A protein surface that mixes exposed hydrocarbon with charged and hydroxyl groups poses a double problem: a binder must displace water from the nonpolar parts without leaving buried polar groups unpaired. The largely helical site considered here, on an anti-sigma factor antagonist from Alphaproteobacteria, is such a surface, and the binder is an antibody Fv. All structures and binding effects described below are computed predictions, not measurements.

Target sequence: MMESQTIGEMRVLSLTGRLDSINAAEMEAAIVAEIREGAVRLVLDCSGLTYVSSAGLRVFLVVAKRMREIGGRVILAGLAPSVKEVFAISGFLQILTVCETRDDAIAMYEQEAAR

Starting Fv: VH: EVQLVESGGGLVQPGGSLKLSCAASGFTFSSYFMNWVRQAPGKGLEWVARILGKPLDYDTYYADSVKDRFTISRDDSKNTAYLQMNNLKTEDTAVYYCARLPYGNPNVNAYWGQGTLVTVSS VL: QTVVTQEPSLTVSPGGTVTLTCGSSTGDVDEFYSANWVQQKPGQAPRGLIGSTSKRNSGTPARFSGSLLGGKAALTLSGVQPEDEAEYYCLLVGFEDYVFGGGTKLTVL

This is the structural model for those sequences.
């Protein structure tokens, strides 16, 4: 399940439940649609994610690559410890920007805008 | 000290089966992906199979050349990975290495075993 | 089907500098790939040198460095020693890709 919210120049997408081989393609398409609508400062609030499979991890890779292609950025926030372990083992923490909370991610974008 | 020790290689006829073992020590085995990589005589390295760790539900991946004939598995209680090889062909002749590889995680150093020879010949 | 391409052979003088490259058939090798460099000397098991594109394994001499260069992964040896004569394999890891290159035979003359 995904919910969208706009905060200033940022688009915040709240992800909930499981992200696995059953729903990965649908989730990817929904996020890509938000990117196509011009979201160049994207936050993925992952605090509601309870599980991510290897197929689910691919969604985050695709999103990060798409955001780089348009000159934008994506920040992930709120990874539960079990989900963060999956990201760490897979090497994704080295290529994805992750904050502890969505407020931290929003603050990061706000500081960049004030420059 | 990280150690990986392969065993179970030998001479087998085409169509036969072998099961390789990789005994691991010196690290928290259940958290790491494990791999089998082979090298035919005079040839380069070829990745064969990978099994993910417990956090990723031990998902498995295979090279096309061995899919449906080889099965990778692990027993975390024994710190051991396995490669069950069925319907062996002469082109499966190689030294088989067990490897722990980083997958882009900079905190994971690569370690290789010394290999076990599998010869498939009439 | 992903193909990983390396120079088949390179020659360098002792003390010289050489760069080995590792390219992917699917496009540029960028930060979304992890490149791993493996050294193998005749009659020996492979030895990991570099992981995560640029991270030296424990025990890898400082003369070895890894990077991304011109859409490829690169292994640079500065101040090459005679004992660096070996075959060098690149392993490219994307999320679902796990592919060795054909290897580069490095000759030190």
């Amino acid at each position: 399940m995904m919910e969208s919210q706009t905060i200033g120049e940022m688009r915040v997408l709240s992800l909930t439940g499981r992200l696995d081989s059953i729903n990965a393609a649908e989730m990817e398409a929904a996020i890509v649609a938000e990117i196509r609508e011009g979201a160049v400062r994207l936050v993925l609030d992952c605090s509601g994610l309870t599980y991510v499979s290897s197929a689910g991890l691919r969604v985050f890779l695709v999103v990060a690559k798409r955001m780089r292609e348009i000159g934008g950025r994506v920040i992930l926030a709120g990874l539960a410890p079990s989900v963060k372990e999956v990201f760490a083992i897979s090497g994704f923490l080295q290529i994805l920007t992750v904050c502890e909370t969505r407020d931290d991610a929003i603050a990061m974008y706000e500081q960049e805008a004030a420059r | 000290e990280v150690q990986l020790v392969e065993s179970g290689g030998g001479l087998v006829q085409p169509g036969g089966s072998l099961k390789l073992s990789c005994a691991a020590s010196g690290f928290t085995f259940s958290s790491y992906f494990m791999n089998w990589v082979r090298q035919a005589p005079g040839k380069g390295l070829e990745w064969v199979a990978r099994i993910l760790g417990k956090p990723l539900d031990y998902d498995t991946y295979y090279a096309d050349s061995v899919k449906d004939r080889f099965t990778i598995s692990r027993d975390d209680s024994k710190n051991t990975a396995y490669l069950q090889m069925n319907n062996l062909k002469t082109e499966d002749t190689a030294v088989y290495y067990c490897a722990r590889l980083p997958y882009g995680n900079p905190n994971v150093n690569a370690y290789w075993g010394q290999g076990t020879l599998v010869t498939v010949s009439s | 089907q992903t193909v990983v391409t390396q120079e088949p052979s390179l020659t360098v003088s002792p003390g010289g500098t050489v760069t080995l490259t590792c390219g992917s058939s699917t496009g540029d090798v960028d930060e979304f790939y992890s490149a791993n460099w493996v050294q193998q000397k005749p009659g020996q098991a492979p030895r990991g040198l570099i992981g995560s594109t640029s991270k030296r394994n424990s025990g890898t001499p400082a003369r070895f460095s890894g990077s991304l260069l011109g859409g490829k992964a690169a292994l640079t040896l500065s101040g090459v020693q005679p004992e660096d004569e070996a075959e060098y394999y690149c392993l490219l890891v994307g999320f679902e890709d796990y592919v060795f290159g054909g290897g580069t035979k490095l000759t030190v003359l």

The prefixes H: and L: mark the binder's heavy and light chains, each numbered sequentially, and unprefixed residues belong to the target. Each step modifies the template, meaning the best design so far.

Under H:N105D and L:E96A, the predicted affinity of the starting binder moves downward. In the template, H:N105 hydrogen-bonds to the backbone of A88 and L:E96 forms a salt bridge with R58. Aspartate lacks the amide's donor and alanine has no charge, so either loss could matter, but the variant cannot be placed reliably.

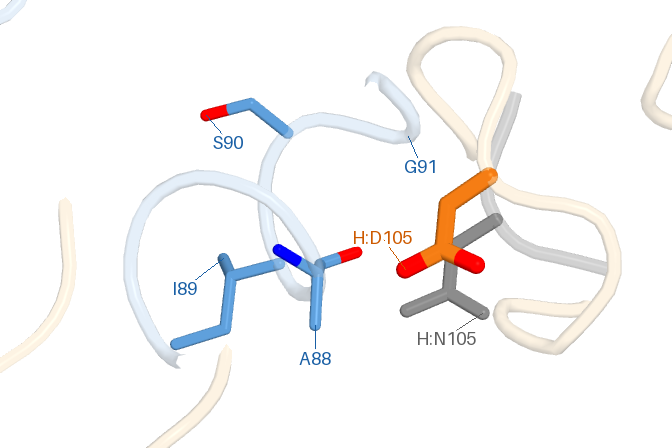
H:N105D overlaid on the template's pose near A88 and S90, with the old side chain gray, the new one orange and target residues blue. In every panel, a dashed line is a polar contact in that particular model; only those that persist from model to model count as bonds in the text.

The interaction made by the H:L56K, H:D57E variant is predicted to lose strength against the template. The original CDR-H2 residues lie against V86 and hydrogen-bond to Y51, respectively. The new arrangement is uncertain, though a charge beside valine and a longer acid are both plausible liabilities.

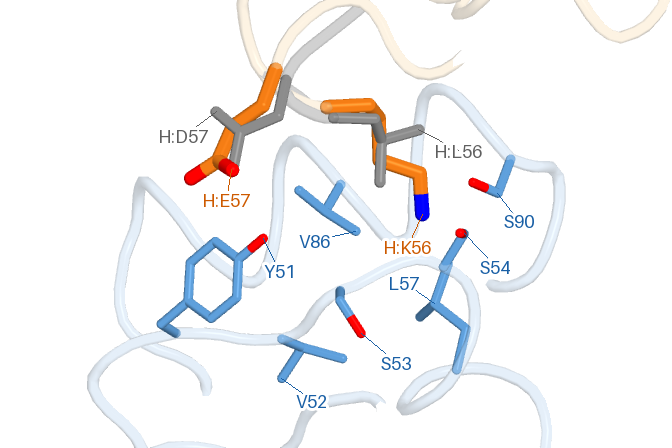
H:L56K and H:D57E overlaid on the template's pose near Y51 and V86.

Here L:E31M and L:F32L are examined. Modelled binding is diminished by them. In the template's CDR-L1, the glutamate pairs with R68 and the phenylalanine covers L61, A64, K65, R68 and I95. No dependable structure emerges, but the variant gives up both a complementary charge and a broad ring.

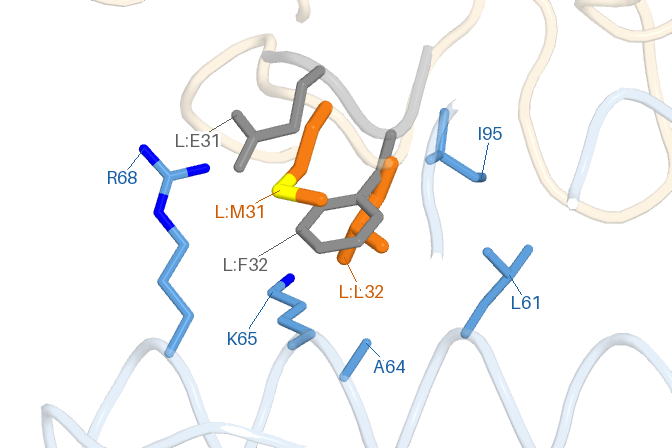
L:E31M and L:F32L beside L61, K65, R68 and I95.

Under H:P55A and L:E31D, computed affinity falls. Both replacements trim a contacting residue: the proline rests on E85 and I89, and the glutamate reaches R68. Reduced reach may be the cause, although the variant's geometry is unresolved.

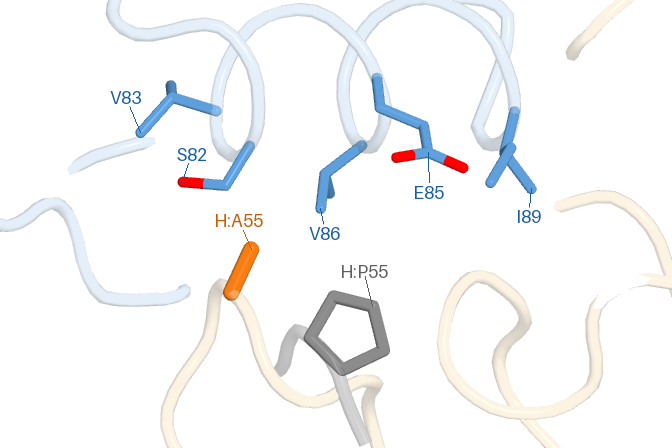
H:P55A beside E85, V86 and I89.

The H:L52W, H:P55L variant is predicted to gain strength over the template. Where H:L52 only grazes S54, tryptophan lies against S54 and S90. H:L55 keeps the contact with E85, and nearby H:D59 gains a hydrogen bond to the S54 backbone while H:D57 loses its bond to Y51. Fuller packing by CDR-H2 may account for the gain, though this step cannot apportion it. Both replacements enter the template.

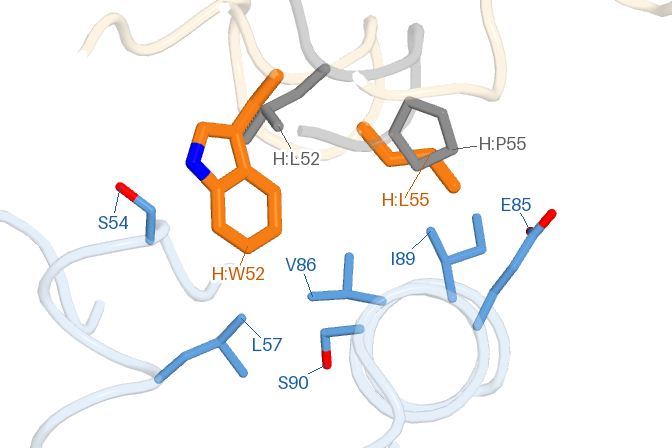
H:L52W and H:P55L beside S54, E85, I89 and S90.

Here H:G104Y is examined. Predicted binding is greatly enhanced by it. Glycine at this CDR-H3 position scarcely reaches the target, whereas tyrosine settles against L61, G91, F92 and I95, and its backbone hydrogen-bonds to that of S90. The ring probably buries a hydrophobic patch that glycine leaves poorly covered. The replacement is carried forward.

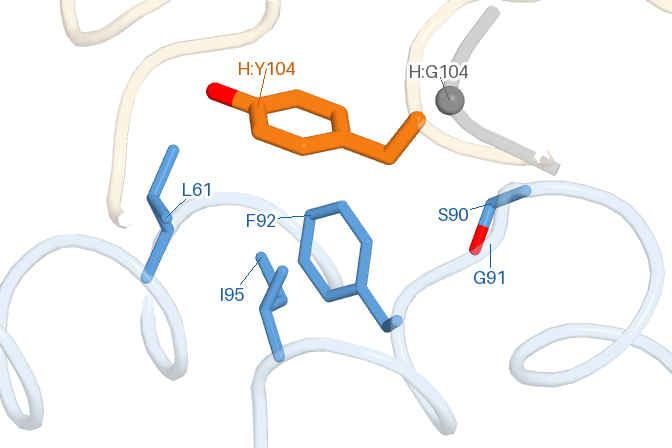
H:G104Y beside L61, S90, G91, F92 and I95.

Under H:Y103L, the expected affinity moves downward. Leucine touches S90 and F92 just as tyrosine does, and contacts elsewhere are both gained and lost, so the contacts offer no clear explanation. Tyrosine stays.

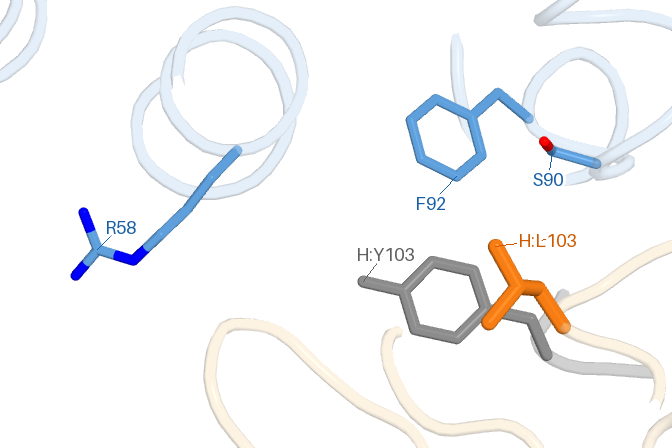
H:Y103L beside R58, S90 and F92.

The modelled interaction of the H:L56R, H:Y103T variant loses much strength against the template. Arginine hydrogen-bonds to S54 and S90 but gives up leucine's packing with S53 and V86, while threonine withdraws from F92 and only brushes S90. The new polar bonds apparently fail to repay the lost packing and the cost of desolvating a charge.

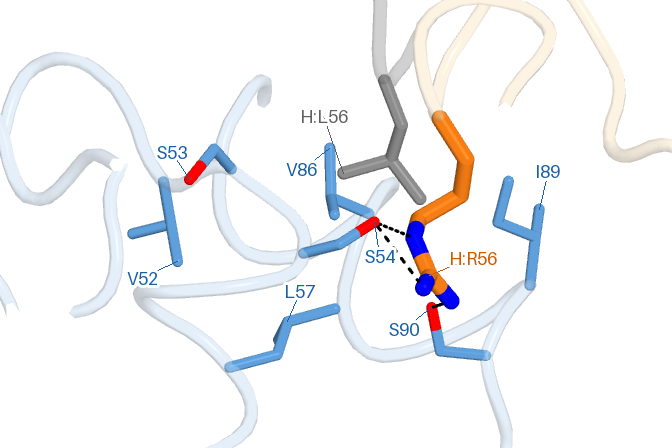
H:L56R beside S54, L57, V86 and S90.

Here H:W52N and H:Y104L are examined. Computed binding is sharply diminished by them. Asparagine trades tryptophan's packing for a hydrogen bond to S54. Leucine retains G91 and F92 but loses L61, I95 and the backbone bond to S90, which suggests that a smaller hydrophobe cannot span the patch, although both replacements may contribute.

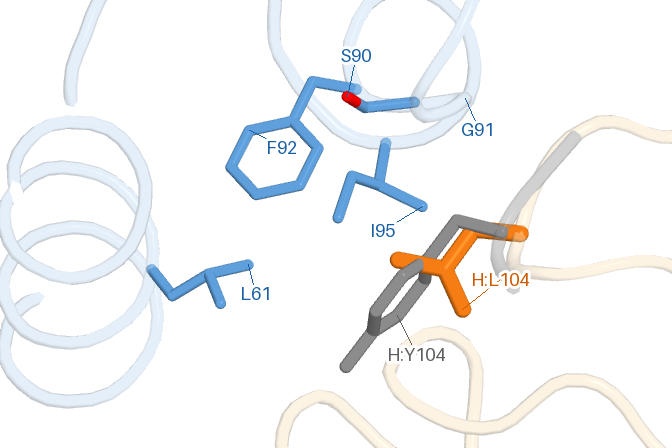
H:Y104L beside L61, G91, F92 and I95.

Under H:L56Y and L:F32D, predicted affinity drops steeply. The template's leucine fits among S53, S54, L57 and V86, where tyrosine may be too bulky, and aspartate would put a charge where phenylalanine covers L61 and A64. Without a trustworthy structure for the variant, both explanations are conjecture.

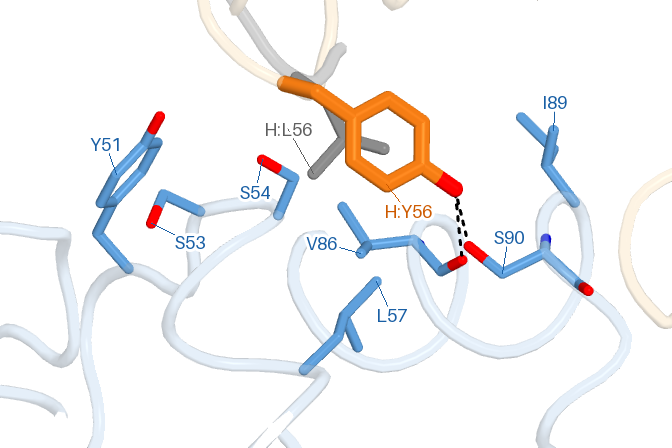
H:L56Y beside S53, S54, L57 and V86.

The H:L55R, L:D28G variant is predicted to keep roughly the strength of the template. Arginine preserves leucine's contacts with E85 and I89 and adds a salt bridge to E85, whose benefit may be offset by desolvation. Position L:28 stays at the fringe of K65 with either residue. Neither replacement is retained.

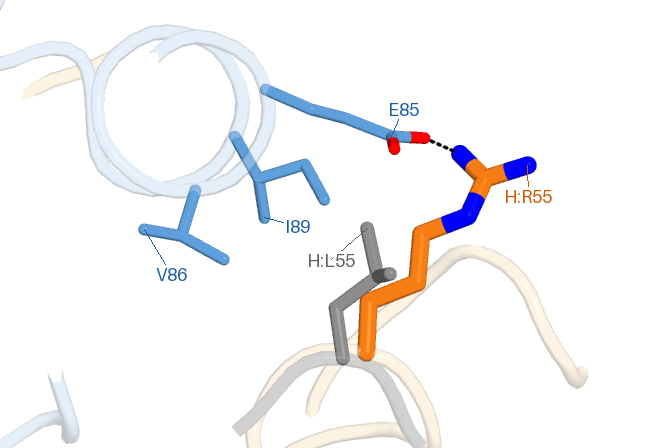
H:L55R beside E85, V86 and I89.

Here the reversion H:W52L is examined. Modelled binding is essentially unaffected by it, although the packing against S54 and S90 fades. The indole thus seems dispensable in this template, hinting that H:P55L supplied the earlier joint gain. The template keeps its tryptophan.

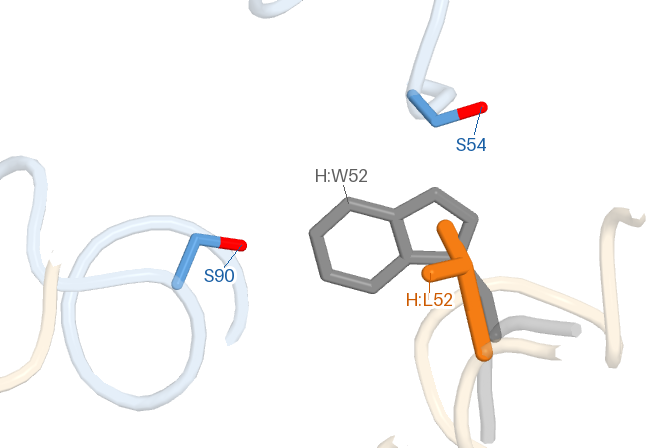
H:W52L beside S54 and S90.

Under H:G53A and L:Y33N, computed affinity moves upward. Neither new residue touches the target steadily, and of the old pair only L:Y33 brushes K65. Elsewhere H:F33 gains contact with S90, L:E31 reaches I95 and H:W52 exchanges S90 for L57, while H:Y104 loses L61. An indirect effect on loop shape is possible, but the contacts do not settle the cause. Both replacements join the template.

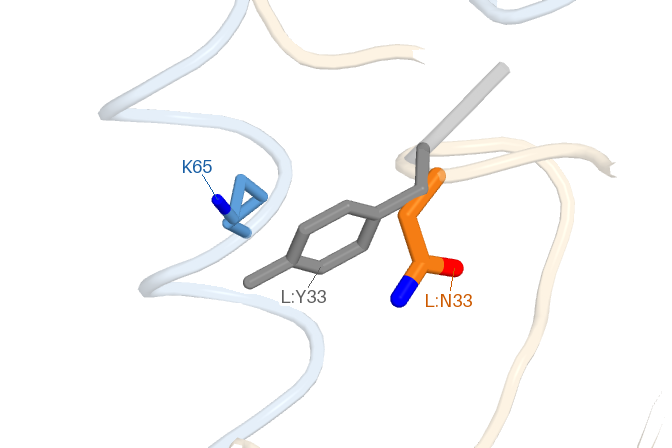
L:Y33N beside K65.

The H:Y103N, L:D30Y variant is expected to lose much of the template's strength. It removes a ring that rests on S90 and a carboxylate that pairs with R68. Either could be costly, and the variant's placement is too uncertain to say more.

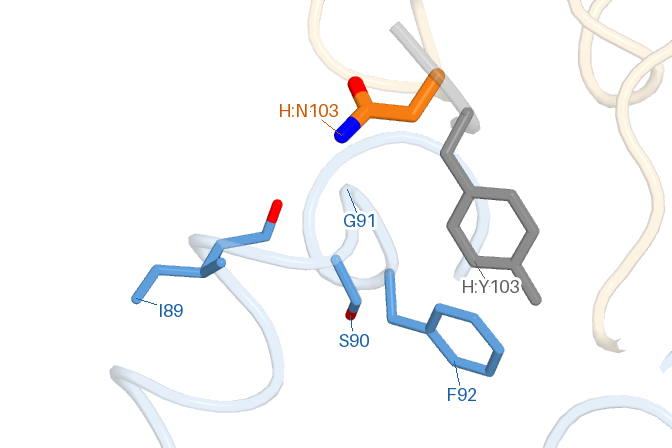
H:Y103N overlaid on the template's pose near S90 and F92.

Here H:P106I is examined. Predicted binding is greatly diminished by it. Proline lies against Q94, whereas isoleucine meets I89, S90 and G91, and the adjacent H:N105 loses its contact with G91 and its hydrogen bond to the A88 backbone. The proline ring probably holds CDR-H3 in a shape that positions this neighbour.

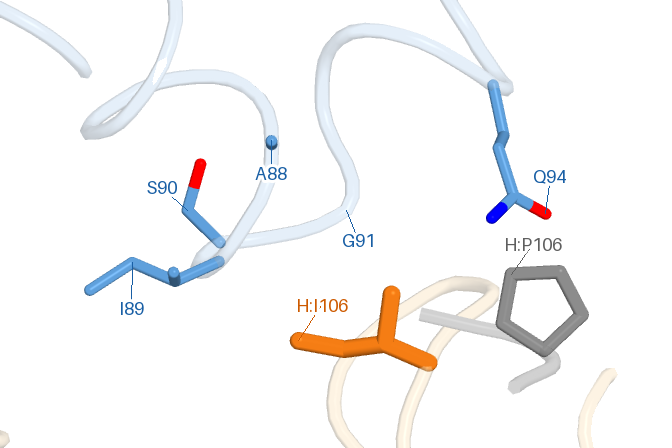
H:P106I beside A88, I89, S90, G91 and Q94.

Under H:D59G and L:F95M, modelled affinity moves far downward. Glycine forfeits the aspartate's hydrogen bond to S54. In CDR-L3, phenylalanine spans S54, L57, R58, L61 and F92, of which methionine keeps only L61. The decline probably reflects one or both of these losses.

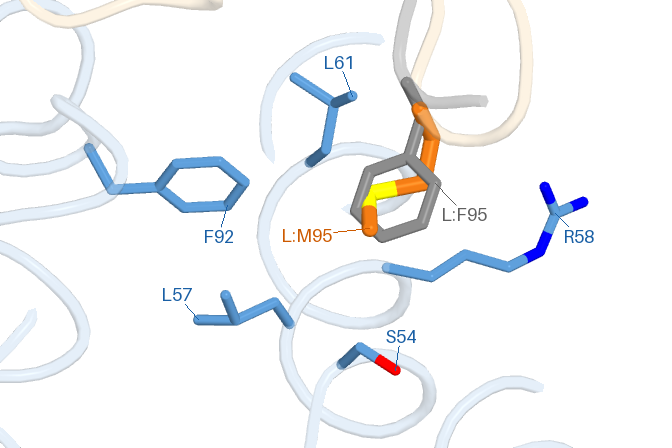
L:F95M beside S54, L57, R58, L61 and F92.

The interaction made by the L:F32H, L:F95S variant is predicted to be far weaker than the template's. Both phenylalanines contact L61, and together they cover the helical surface from S54 to R68. Smaller, more polar side chains presumably cover it poorly, though no reliable bound structure is available to show this.

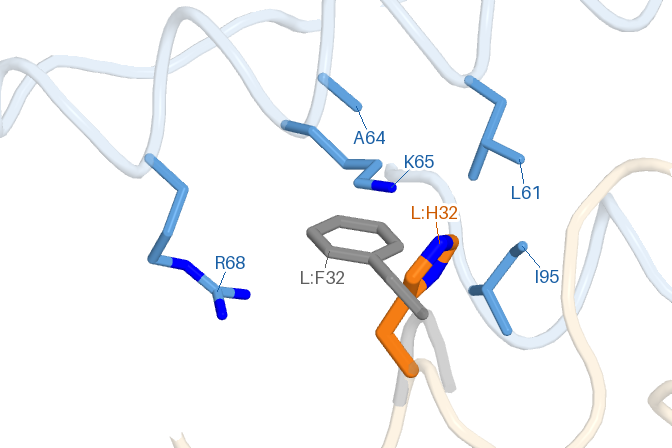
L:F32H overlaid on the template's pose near L61, A64, K65 and R68.

The best design of the series carries H:L52W, H:G53A, H:P55L, H:G104Y and L:Y33N. Its interface is modelled with confidence, and it is predicted to bind far more strongly than the starting Fv.

Final Fv: VH: EVQLVESGGGLVQPGGSLKLSCAASGFTFSSYFMNWVRQAPGKGLEWVARIWAKLLDYDTYYADSVKDRFTISRDDSKNTAYLQMNNLKTEDTAVYYCARLPYYNPNVNAYWGQGTLVTVSS VL: QTVVTQEPSLTVSPGGTVTLTCGSSTGDVDEFNSANWVQQKPGQAPRGLIGSTSKRNSGTPARFSGSLLGGKAALTLSGVQPEDEAEYYCLLVGFEDYVFGGGTKLTVL

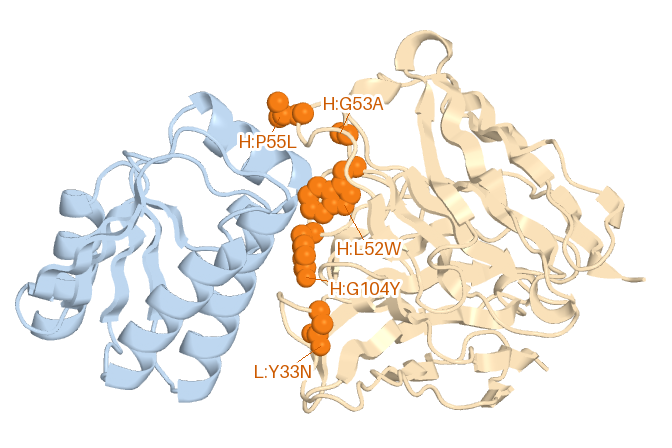
The final complex, with the target pale blue, the binder pale orange and side chains that differ from the start as orange spheres.

For this target, the predictions favor aromatic cover of the nonpolar surface around L61, F92 and I95. Tyrosine at H:104 has the clearest support, and tyrosine outperforms leucine at H:103, beside S90. Phenylalanines at L:32 and L:95 also appear important, though that evidence comes from paired replacements. Proline is favored at H:106, probably for loop shape, and leucine at H:56, against V86. H:55 accepts leucine or arginine, H:52 accepts tryptophan or leucine, and H:A53 and L:N33 are favored as a pair.

Around this packing, the preferred design keeps its polar partners: acids at L:30 and L:31 for R68 and at L:96 for R58, H:D57 for Y51, H:D59 for S54, and the H:N105 amide for the A88 backbone. These too are varied only alongside another position. The predictions argue against making the central rings smaller or more polar, placing charge or bulk at H:56, removing the acids that face the arginines, and trading close nonpolar packing for extra hydrogen bonds.